Target, a PhoP family transcriptional regulator from Nocardioides: MLKVQDVRLDPHERKVWRGDREIRLSRKEFDLLHALMARAGLVVTRAELMEDVWDTTFWTSSKTIDVHLGWLRRKLDDDPRKPRLITTLRGHGLRFETSAETT

Starting antibody Fv, heavy (HC) and light (LC) variable domains: VH: EVQLQQSGTVLARPGASVKMSCKASGYIFNGDKVHWVKQRPGQGLEWIGTIFPLEGIISYNQKFKGKAKLTAVTSASTAYMEVSSLTNEDSAVYYCTRSWNIDGKYIDYWGQGTSVTVSS VL: DVLMTQTPLSLPVSLGDQASISCRSSQSALNVFGIERLEWYLQKPGQSPKLLIYKASNRFSGVPDRFSGSGSGTDFTLKISRVEAEDLGVYYCFQGRLPKTFGGGTKLEIK

Here is the predicted structure of the unmutated complex.
Amino acid sequence: MLKVQDVRLDPHERKVWRGDREIRLSRKEFDLLHALMARAGLVVTRAELMEDVWDTTFWTSSKTIDVHLGWLRRKLDDDPRKPRLITTLRGHGLRFETSAETT
Amino acid sequence: EVQLQQSGTVLARPGASVKMSCKASGYIFNGDKVHWVKQRPGQGLEWIGTIFPLEGIISYNQKFKGKAKLTAVTSASTAYMEVSSLTNEDSAVYYCTRSWNIDGKYIDYWGQGTSVTVSS
Amino acid sequence: DVLMTQTPLSLPVSLGDQASISCRSSQSALNVFGIERLEWYLQKPGQSPKLLIYKASNRFSGVPDRFSGSGSGTDFTLKISRVEAEDLGVYYCFQGRLPKTFGGGTKLEIK
């Protein structure tokens, strides 16, 4: 069981909660969230995500990740303009924040 | 009981193509990945590519892109590999394998192999 | 490309000896999920390879406890605490991240 902020993720049962609310995710949405939470507080590059989540070295763009990130943010109620859970670090990758307030 | 039953031995001429099959039983076929592995006589193992039928994702070792073509027919629980423009270097045993799609994604079952011999 | 280097290439032993096989990868086997994508396989003469160890150190079901795997990142070891005749064959390490890559193999043989 991973827990970061009020998000809990069970890799075995493939279940996710935000607070008390269970969040239903697609397979790739779950895997994306799992990868980010497993390295919470660290930057995960888009290349790492494409290779380990999507099992491909032949990606044409990071649009696949951005589409799934958008769906994931909506389902988690994470505002993409002022995110409290998942931050995009331009030119570097994505980070699941360990606290809602970053400095 | 998980089983991967591969098609029989092939004797082929240079320049021909061969299409071999891997019939799966004992699990939900499209929910797991199928990997193909080459082993030349007296040599080591080499990953050719991977197919994930559920999501339609195919990944190739760059060395085999254009040489090998992976397909699957989910209704028949069968994966296929076609090797084209055969040369002596394509003479090998070809294995199909299954990897568990969850929890580490390790290869846990191997087919018995299909022997391909390319001779003039 | 990932380079997987196994040492030794040939390992002659007496029955009951301890055996140790090294595997070094040019790329970290640790994926974004925090899982070591490193596996060990045994191919006995005339047979398909069989899984021994996954996640660098986990024994697969039915594998005797004399087999142990260790290591992380780029350096991994398979140990056999007491070699038996059924252990003869070629051992391969395998890195499961892309590009998926086998080591060159280590032939375990009885002297």
């Amino acid at each position: 069981m991973l827990k970061v902020q009020d998000v809990r993720l069970d890799p075995h049962e493939r279940k996710v909660w935000r607070g008390d609310r269970e969040i239903r995710l697609s397979r790739k949405e779950f895997d994306l969230l799992h990868a980010l939470m497993a390295r919470a507080g660290l930057v995960v590059t888009r290349a790492e995500l494409m290779e380990d989540v999507w099992d491909t070295t032949f990606w044409t763009s990071s649009k696949t990740i951005d589409v799934h990130l958008g769906w994931l943010r909506r389902k988690l109620d994470d505002d993409p303009r002022k995110p409290r859970l998942i931050t995009t670090l331009r030119g570097h990758g994505l980070r699941f924040e360990t606290s809602a307030e970053t400095t | 009981e998980v089983q991967l039953q591969q098609s029989g031995t092939v004797l082929a001429r240079p320049g021909a193509s061969v299409k071999m099959s891997c019939k799966a039983s004992g699990y939900i076929f499209n929910g797991d990945k199928v990997h193909w592995v080459k082993q030349r006589p007296g040599q080591g193992l080499e990953w050719i590519g991977t197919i994930f039928p559920l999501e339609g994702i195919i990944s190739y070792n760059q060395k085999f892109k254009g040489k090998a073509k992976l397909t699957a027919v989910t209704s028949a629980s069968t994966a296929y590999m076609e090797v084209s423009s055969l040369t002596n270097e394509d003479s090998a045993v070809y294995y199909c394998t299954r990897s568990w799609n969850i929890d580490g994604k390790y290869i846990d079952y191997w087919g018995q192999g299909t022997s391909v011999t390319v001779s003039s | 490309d990932v380079l997987m280097t196994q040492t030794p290439l040939s390992l002659p032993v007496s029955l009951g000896d301890q055996a140790s096989i090294s595997c070094r990868s040019s790329q970290s086997a640790l994926n974004v999920f925090g899982i070591e994508r490193l596996e060990w396989y045994l191919q006995k003469p005339g047979q398909s390879p069989k899984l021994l160890i996954y996640k660098a150190s986990n024994r697969f079901s039915g594998v005797p406890d004399r087999f142990s795997g260790s290591g992380s990142g780029t350096d991994f070891t398979l140990k056999i605490s007491r070699v038996e005749a059924e252990d003869l064959g070629v051992y391969y390490c395998f890195q499961g991240r892309l590009p998926k890559t086998f080591g060159g193999g280590t032939k375990l043989e009885i002297k």

The site centres on an acidic helix end and the following loop, target Glu51 to Thr57. Target Asp52 forms a salt bridge with LC Arg97, and target Asp55 another with HC Lys33. LC Val32 and Phe33 rest against a neighbouring helix around target Ala35, while HC Glu55 pairs with target Lys28. Numbering is sequential along each chain, not an antibody scheme. All structures and binding changes here are computed, not measured.

The first mutant is LC p.Arg97Tyr + p.Leu98Gln, in CDR-L3. Arg97 pairs with target Asp52, and Leu98 lies against target Glu51, Asp55, Thr56 and Thr57. With both mutations in the binder, predicted affinity falls sharply, and the starting design remains the parent. No reliable pose emerges. Losing the positive charge, the leucine packing or both could be responsible.

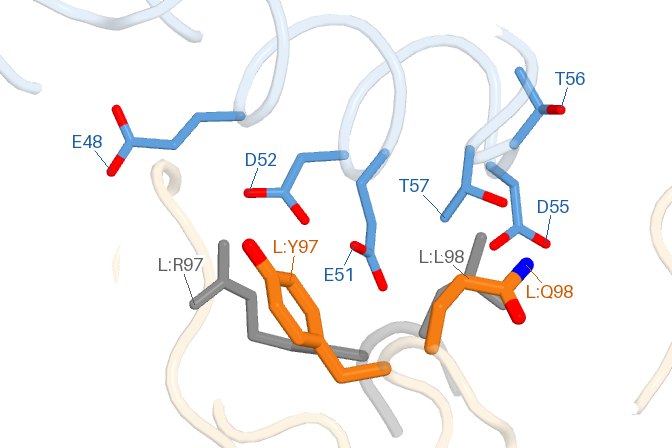
LC p.Arg97Tyr + p.Leu98Gln near target Glu51, Asp52 and Asp55, with old side chains gray, new ones orange and target residues blue. Each close-up shows one of several predicted models, with close polar atoms joined by dashes; the text follows the consensus of the predictions, so the two can differ.

LC p.Leu98Arg changes only the leucine lying against target Glu51 and Asp55 to Thr57. Following this mutation, the binder is predicted to bind more weakly, so leucine stays. The arginine cannot be placed with confidence. Despite the acidic surroundings, compact nonpolar packing may matter more here than positive charge.

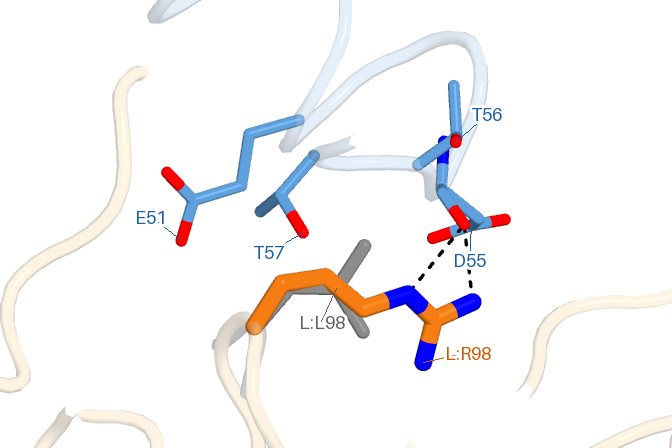
LC p.Leu98Arg beside target Glu51, Asp55, Thr56 and Thr57.

LC p.Ile35Thr alters a CDR-L1 residue with no persistent target contact. Assessed computationally, the mutant outperforms the parent and replaces it. The smaller, more polar threonine makes no persistent contact either, so contacts do not explain the gain.

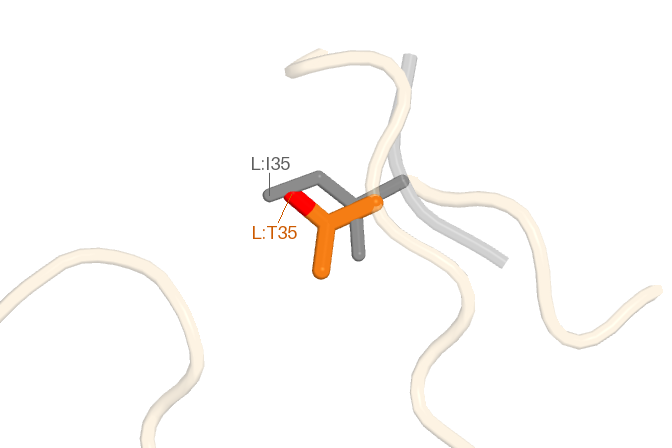
LC p.Ile35Thr, with no target residue near enough to draw.

LC p.Asn31Pro replaces a CDR-L1 residue resting on target Asp52. The model returns severely impaired binding, and the parent stands. The pose is uncertain. Proline restricts the backbone and may distort the loop that presents LC Val32 and Phe33.

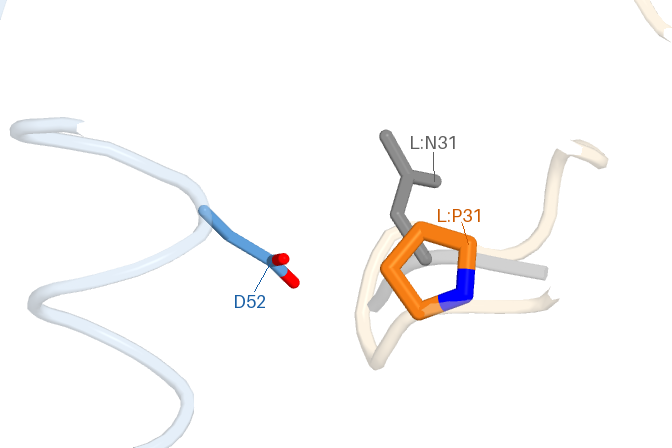
LC p.Asn31Pro beside target Asp52.

HC p.Leu54Ile + LC p.Leu98Glu combines a noncontacting CDR-H2 position with the leucine that now touches target Glu51, Asp55 and Thr56. Predicted binding trails that of the parent, and neither mutation is kept. HC Ile54 stays out of contact, while LC Glu98 meets target Glu51 and Thr57, with a backbone hydrogen bond to the former. New salt bridges form elsewhere, but target Asp55 loses its links to HC Ser59 and LC Lys100. Another carboxylate plausibly unsettles this acidic patch, though its effect is not isolated.

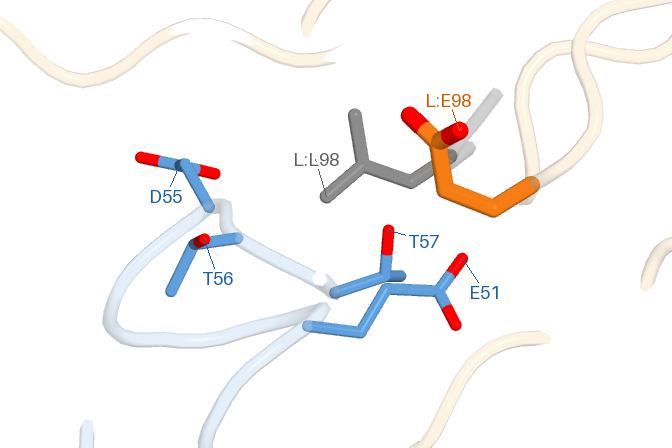
LC p.Leu98Glu among target Glu51, Asp55, Thr56 and Thr57.

HC p.Ile58Leu + p.Ser59Arg falls in CDR-H2, where Ile58 grazes target Thr56 and Ser59 hydrogen-bonds to the backbone of target Asp55. When the pair goes in, computed affinity drops steeply, and the parent is retained. No dependable pose results. Arginine may be too long for serine's close hydrogen bond, although Leu58 could also contribute.

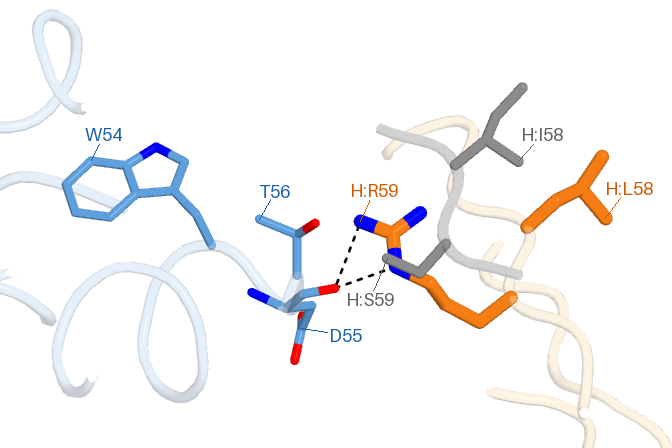
HC p.Ile58Leu + p.Ser59Arg near target Trp54, Asp55 and Thr56.

HC p.Asn101Thr changes a CDR-H3 residue in glancing contact with target Arg27 and Lys28. After the swap, the binder is expected to bind about as strongly as before, and asparagine stays. Threonine hydrogen-bonds to target Arg27, perhaps gaining little over bonding with water.

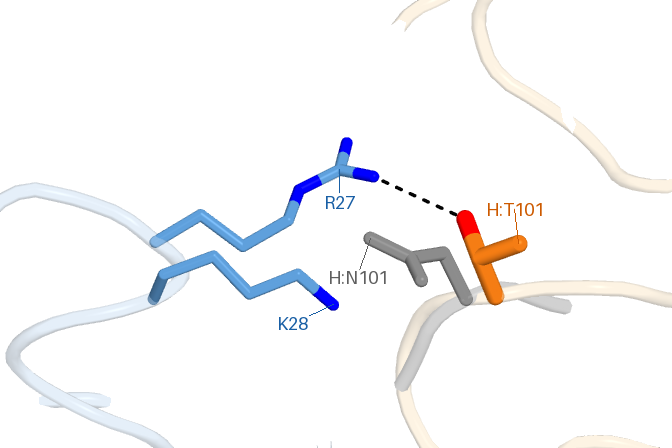
HC p.Asn101Thr beside target Arg27 and Lys28.

LC p.Arg97Asp reverses the charge of the residue paired with target Asp52. In the prediction, the mutant underperforms the parent by a wide margin and is dropped. Its pose is unresolved, but the likely cause is a salt bridge exchanged for repulsion between carboxylates.

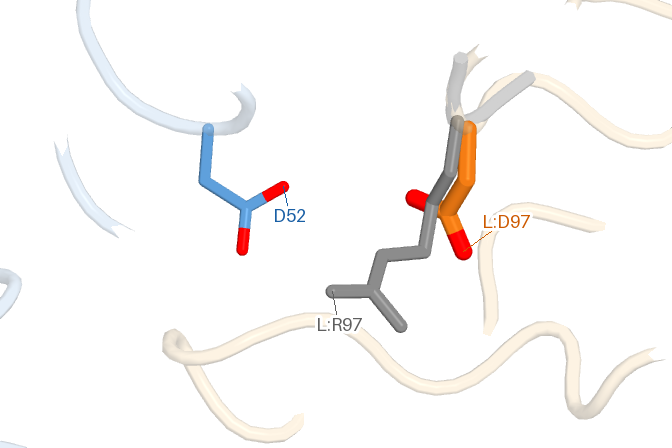
LC p.Arg97Asp beside target Asp52.

HC p.Glu55Asn + p.Ile58Pro replaces a glutamate lying against target Lys28 and the isoleucine skimming target Thr56. The model gives greatly impaired binding, leaving the parent in place. There is no trustworthy pose. Proline may deform CDR-H2 beside HC Ser59, and asparagine gives up a charge suited to the target lysine; the two effects cannot be separated.

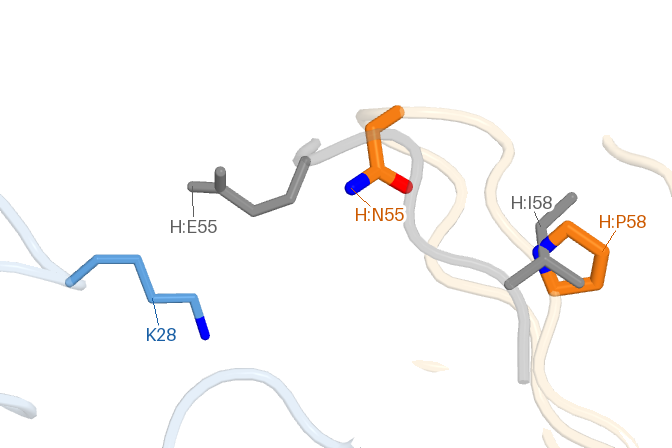
HC p.Glu55Asn + p.Ile58Pro with target Lys28.

In HC p.Ile102Gly + LC p.Asn31Asp, the old CDR-H3 isoleucine brushes target Arg14 and the asparagine rests on target Asp52. Modelled binding surpasses that of the parent, and both mutations carry forward. HC Gly102 has no lasting contact, and LC Asp31 still rests on target Asp52 despite their like charges. The contacts leave the gain unexplained, and neither mutation can be credited alone.

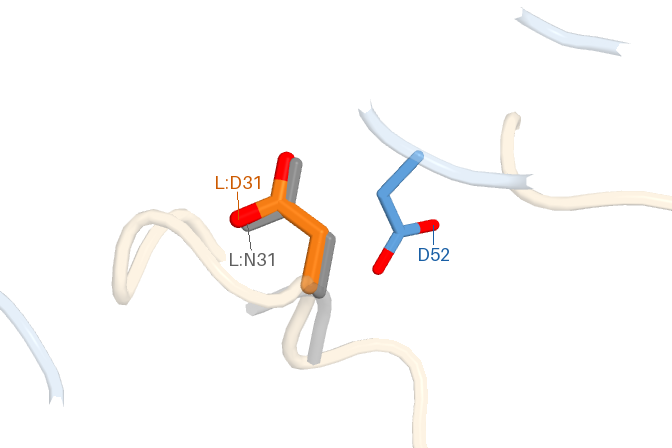
LC p.Asn31Asp beside target Asp52.

HC p.Lys105Asn removes a CDR-H3 charge that only just reaches target Asp52 in this parent. With asparagine in place, predicted affinity roughly holds, and the parent is unchanged. Asn105 grazes target Asp55. HC Gly31 and LC Arg37 gain hydrogen bonds to the target, while LC Phe33 loses its packing against target Asp52, changes that may cancel.

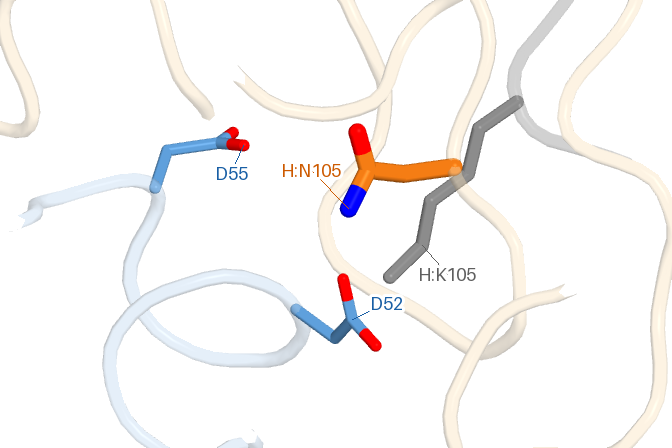
HC p.Lys105Asn near target Asp52 and Asp55.

LC p.Asp31His + p.Phe33Leu changes the aspartate against target Asp52 and the ring covering target Asp31, His34, Ala35, Asp52 and Val53. Following these mutations, the binder is predicted to bind far more weakly, and both are discarded. The complex cannot be modelled reliably. Leucine may cover the helical surface less fully, or histidine may crowd the loop.

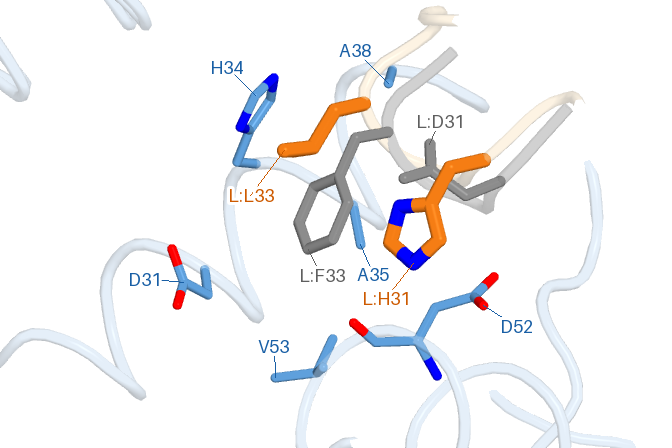
LC p.Asp31His + p.Phe33Leu laid onto the parent's pose, near target Asp31, His34, Ala35, Asp52 and Val53.

HC p.Phe52Leu + p.Asp108Glu alters CDR-H2 and CDR-H3 residues that lack stable target contacts. Assessed in the model, this mutant outperforms the parent and takes its place. Leu52 now lies against target Trp54, while Glu108 remains out of contact. HC Trp100 gains packing with target Arg14 and Arg27, and HC Asn101 a hydrogen bond to target Lys28. The smaller leucine may let the HC loops settle closer, but neither mutation is tested alone.

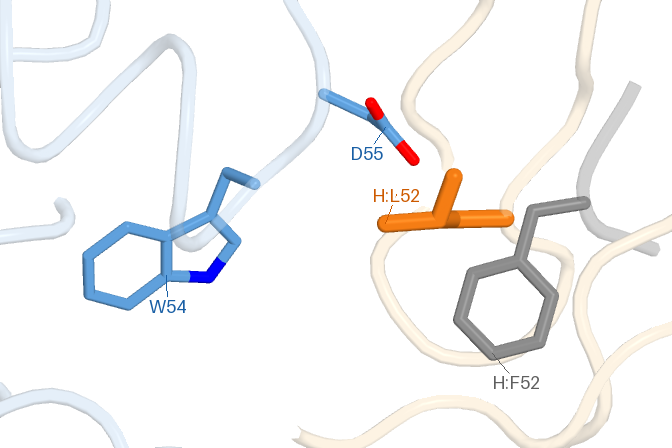
HC p.Phe52Leu near target Trp54 and Asp55.

HC p.Phe29Ser replaces a CDR-H1 ring with no regular target contact. The computed result is impaired binding, so phenylalanine stays. Ser29 brushes target Arg27, and the HC Gly102 backbone hydrogen-bonds to that arginine, but the recently gained HC Trp100 and Asn101 contacts disappear. The ring probably supports the loops from within.

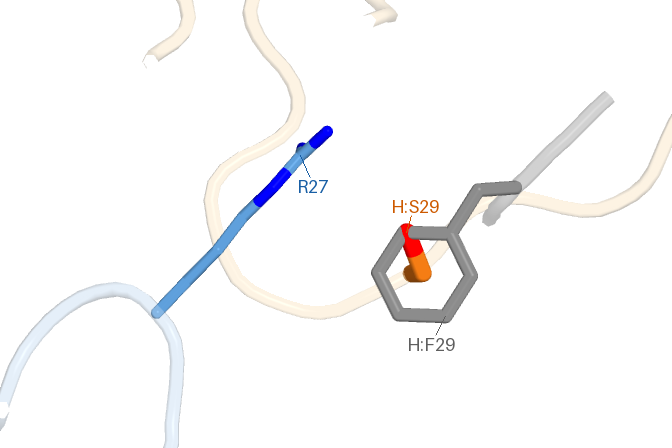
HC p.Phe29Ser near target Arg27, with the parent laid onto the mutant's pose.

LC p.Gly96His + p.Lys100Glu changes two CDR-L3 neighbours of target Asp55: the glycine touches it lightly and the lysine forms a salt bridge. Predicted binding falls short of the parent's, and the pair is dropped. Neither new residue holds a target contact. Although other contacts form, HC Leu52 leaves target Trp54 and HC Trp100 loses its packing. Charge reversal is a likely contributor, with histidine's bulk another possibility.

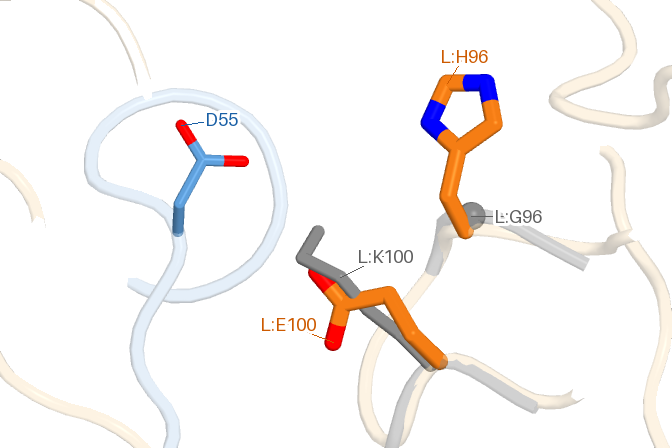
LC p.Gly96His + p.Lys100Glu near target Asp55.

HC p.Ile57Lys + LC p.Arg97Tyr replaces an isoleucine seated on target Trp54 and Thr56 and the arginine paired with target Asp52. When both enter the binder, modelled affinity falls far below that of the parent, which stays. The pose shifts, and HC Lys57 only skims target Trp54. LC Tyr97 contacts target Glu48 and Glu51 and hydrogen-bonds to target Asp52, while HC Leu52, Glu55 and Ser59 lose contacts. The new interactions apparently cannot replace the nonpolar packing and the salt bridge.

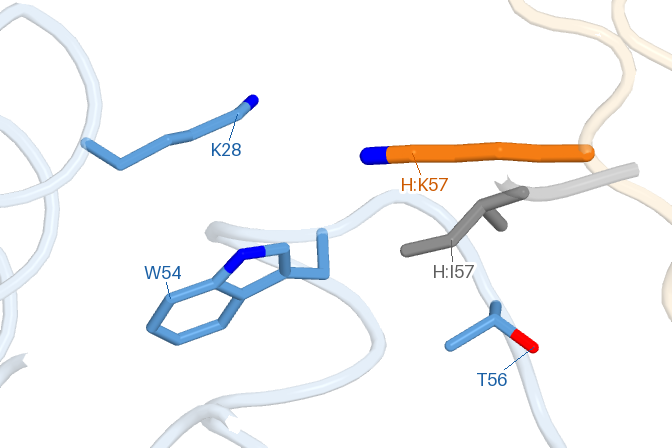
HC p.Ile57Lys with target Lys28, Trp54 and Thr56.

HC p.Ile28Phe enlarges a CDR-H1 residue with no consistent target contact. Following the mutation, the binder is predicted to bind about as strongly as before, and the parent is kept. The ring finds no steady partner on the target either, which probably explains the indifference.

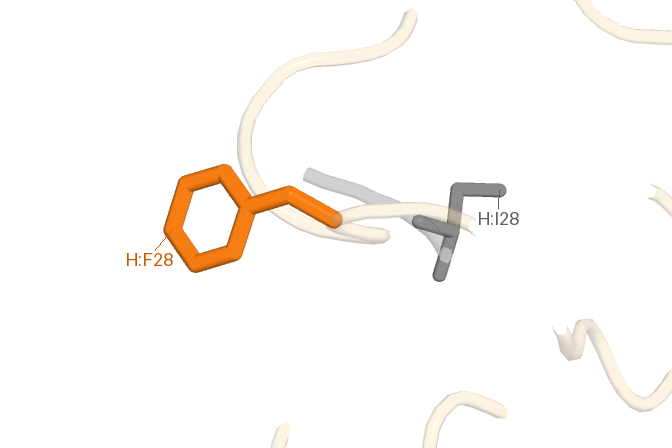
HC p.Ile28Phe, with no target residue close enough to show.

The best design carries HC p.Phe52Leu + p.Ile102Gly + p.Asp108Glu and LC p.Asn31Asp + p.Ile35Thr. It has a confidently modelled interface and is predicted to bind far better than the start.

Its sequence: VH: EVQLQQSGTVLARPGASVKMSCKASGYIFNGDKVHWVKQRPGQGLEWIGTILPLEGIISYNQKFKGKAKLTAVTSASTAYMEVSSLTNEDSAVYYCTRSWNGDGKYIEYWGQGTSVTVSS VL: DVLMTQTPLSLPVSLGDQASISCRSSQSALDVFGTERLEWYLQKPGQSPKLLIYKASNRFSGVPDRFSGSGSGTDFTLKISRVEAEDLGVYYCFQGRLPKTFGGGTKLEIK

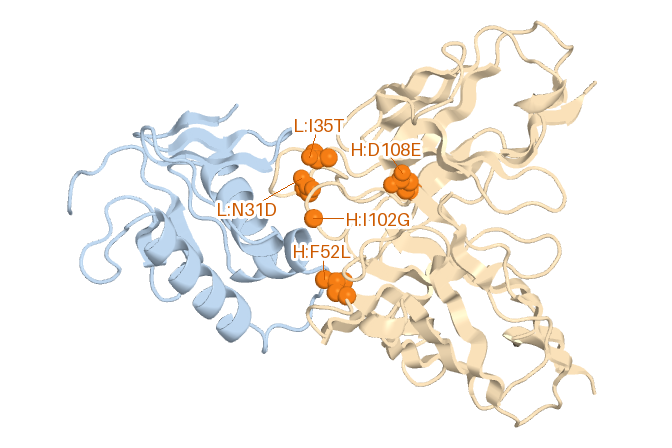
The final complex, target pale blue and binder pale orange, with side chains that differ from the start as orange spheres.

The predictions favor precisely placed positive charges facing the target's acidic patch: LC Arg97 at target Asp52, and LC Lys100 with the untested HC Lys33 at target Asp55. A small hydrogen-bonding residue, HC Ser59, suits the backbone of that same Asp55.

Around these they favor nonpolar packing: aromatic LC Phe33 on target His34, Ala35 and Val53, LC Leu98 along target Asp55 to Thr57, and aliphatic HC Leu52 and Ile57 at target Trp54. HC Glu55, Trp100 and Asn101 extend the interface over the basic patch of target Arg14, Arg27 and Lys28. Several of these preferences rest on paired mutations or modelled contacts alone.

They disfavor acid at LC 97 and probably LC 100, charge at LC 98 and probably HC 57, and proline at LC 31 and possibly HC 58. Residues outside the contact surface count too: the predictions prefer threonine to isoleucine at LC 35, and phenylalanine to serine at HC 29.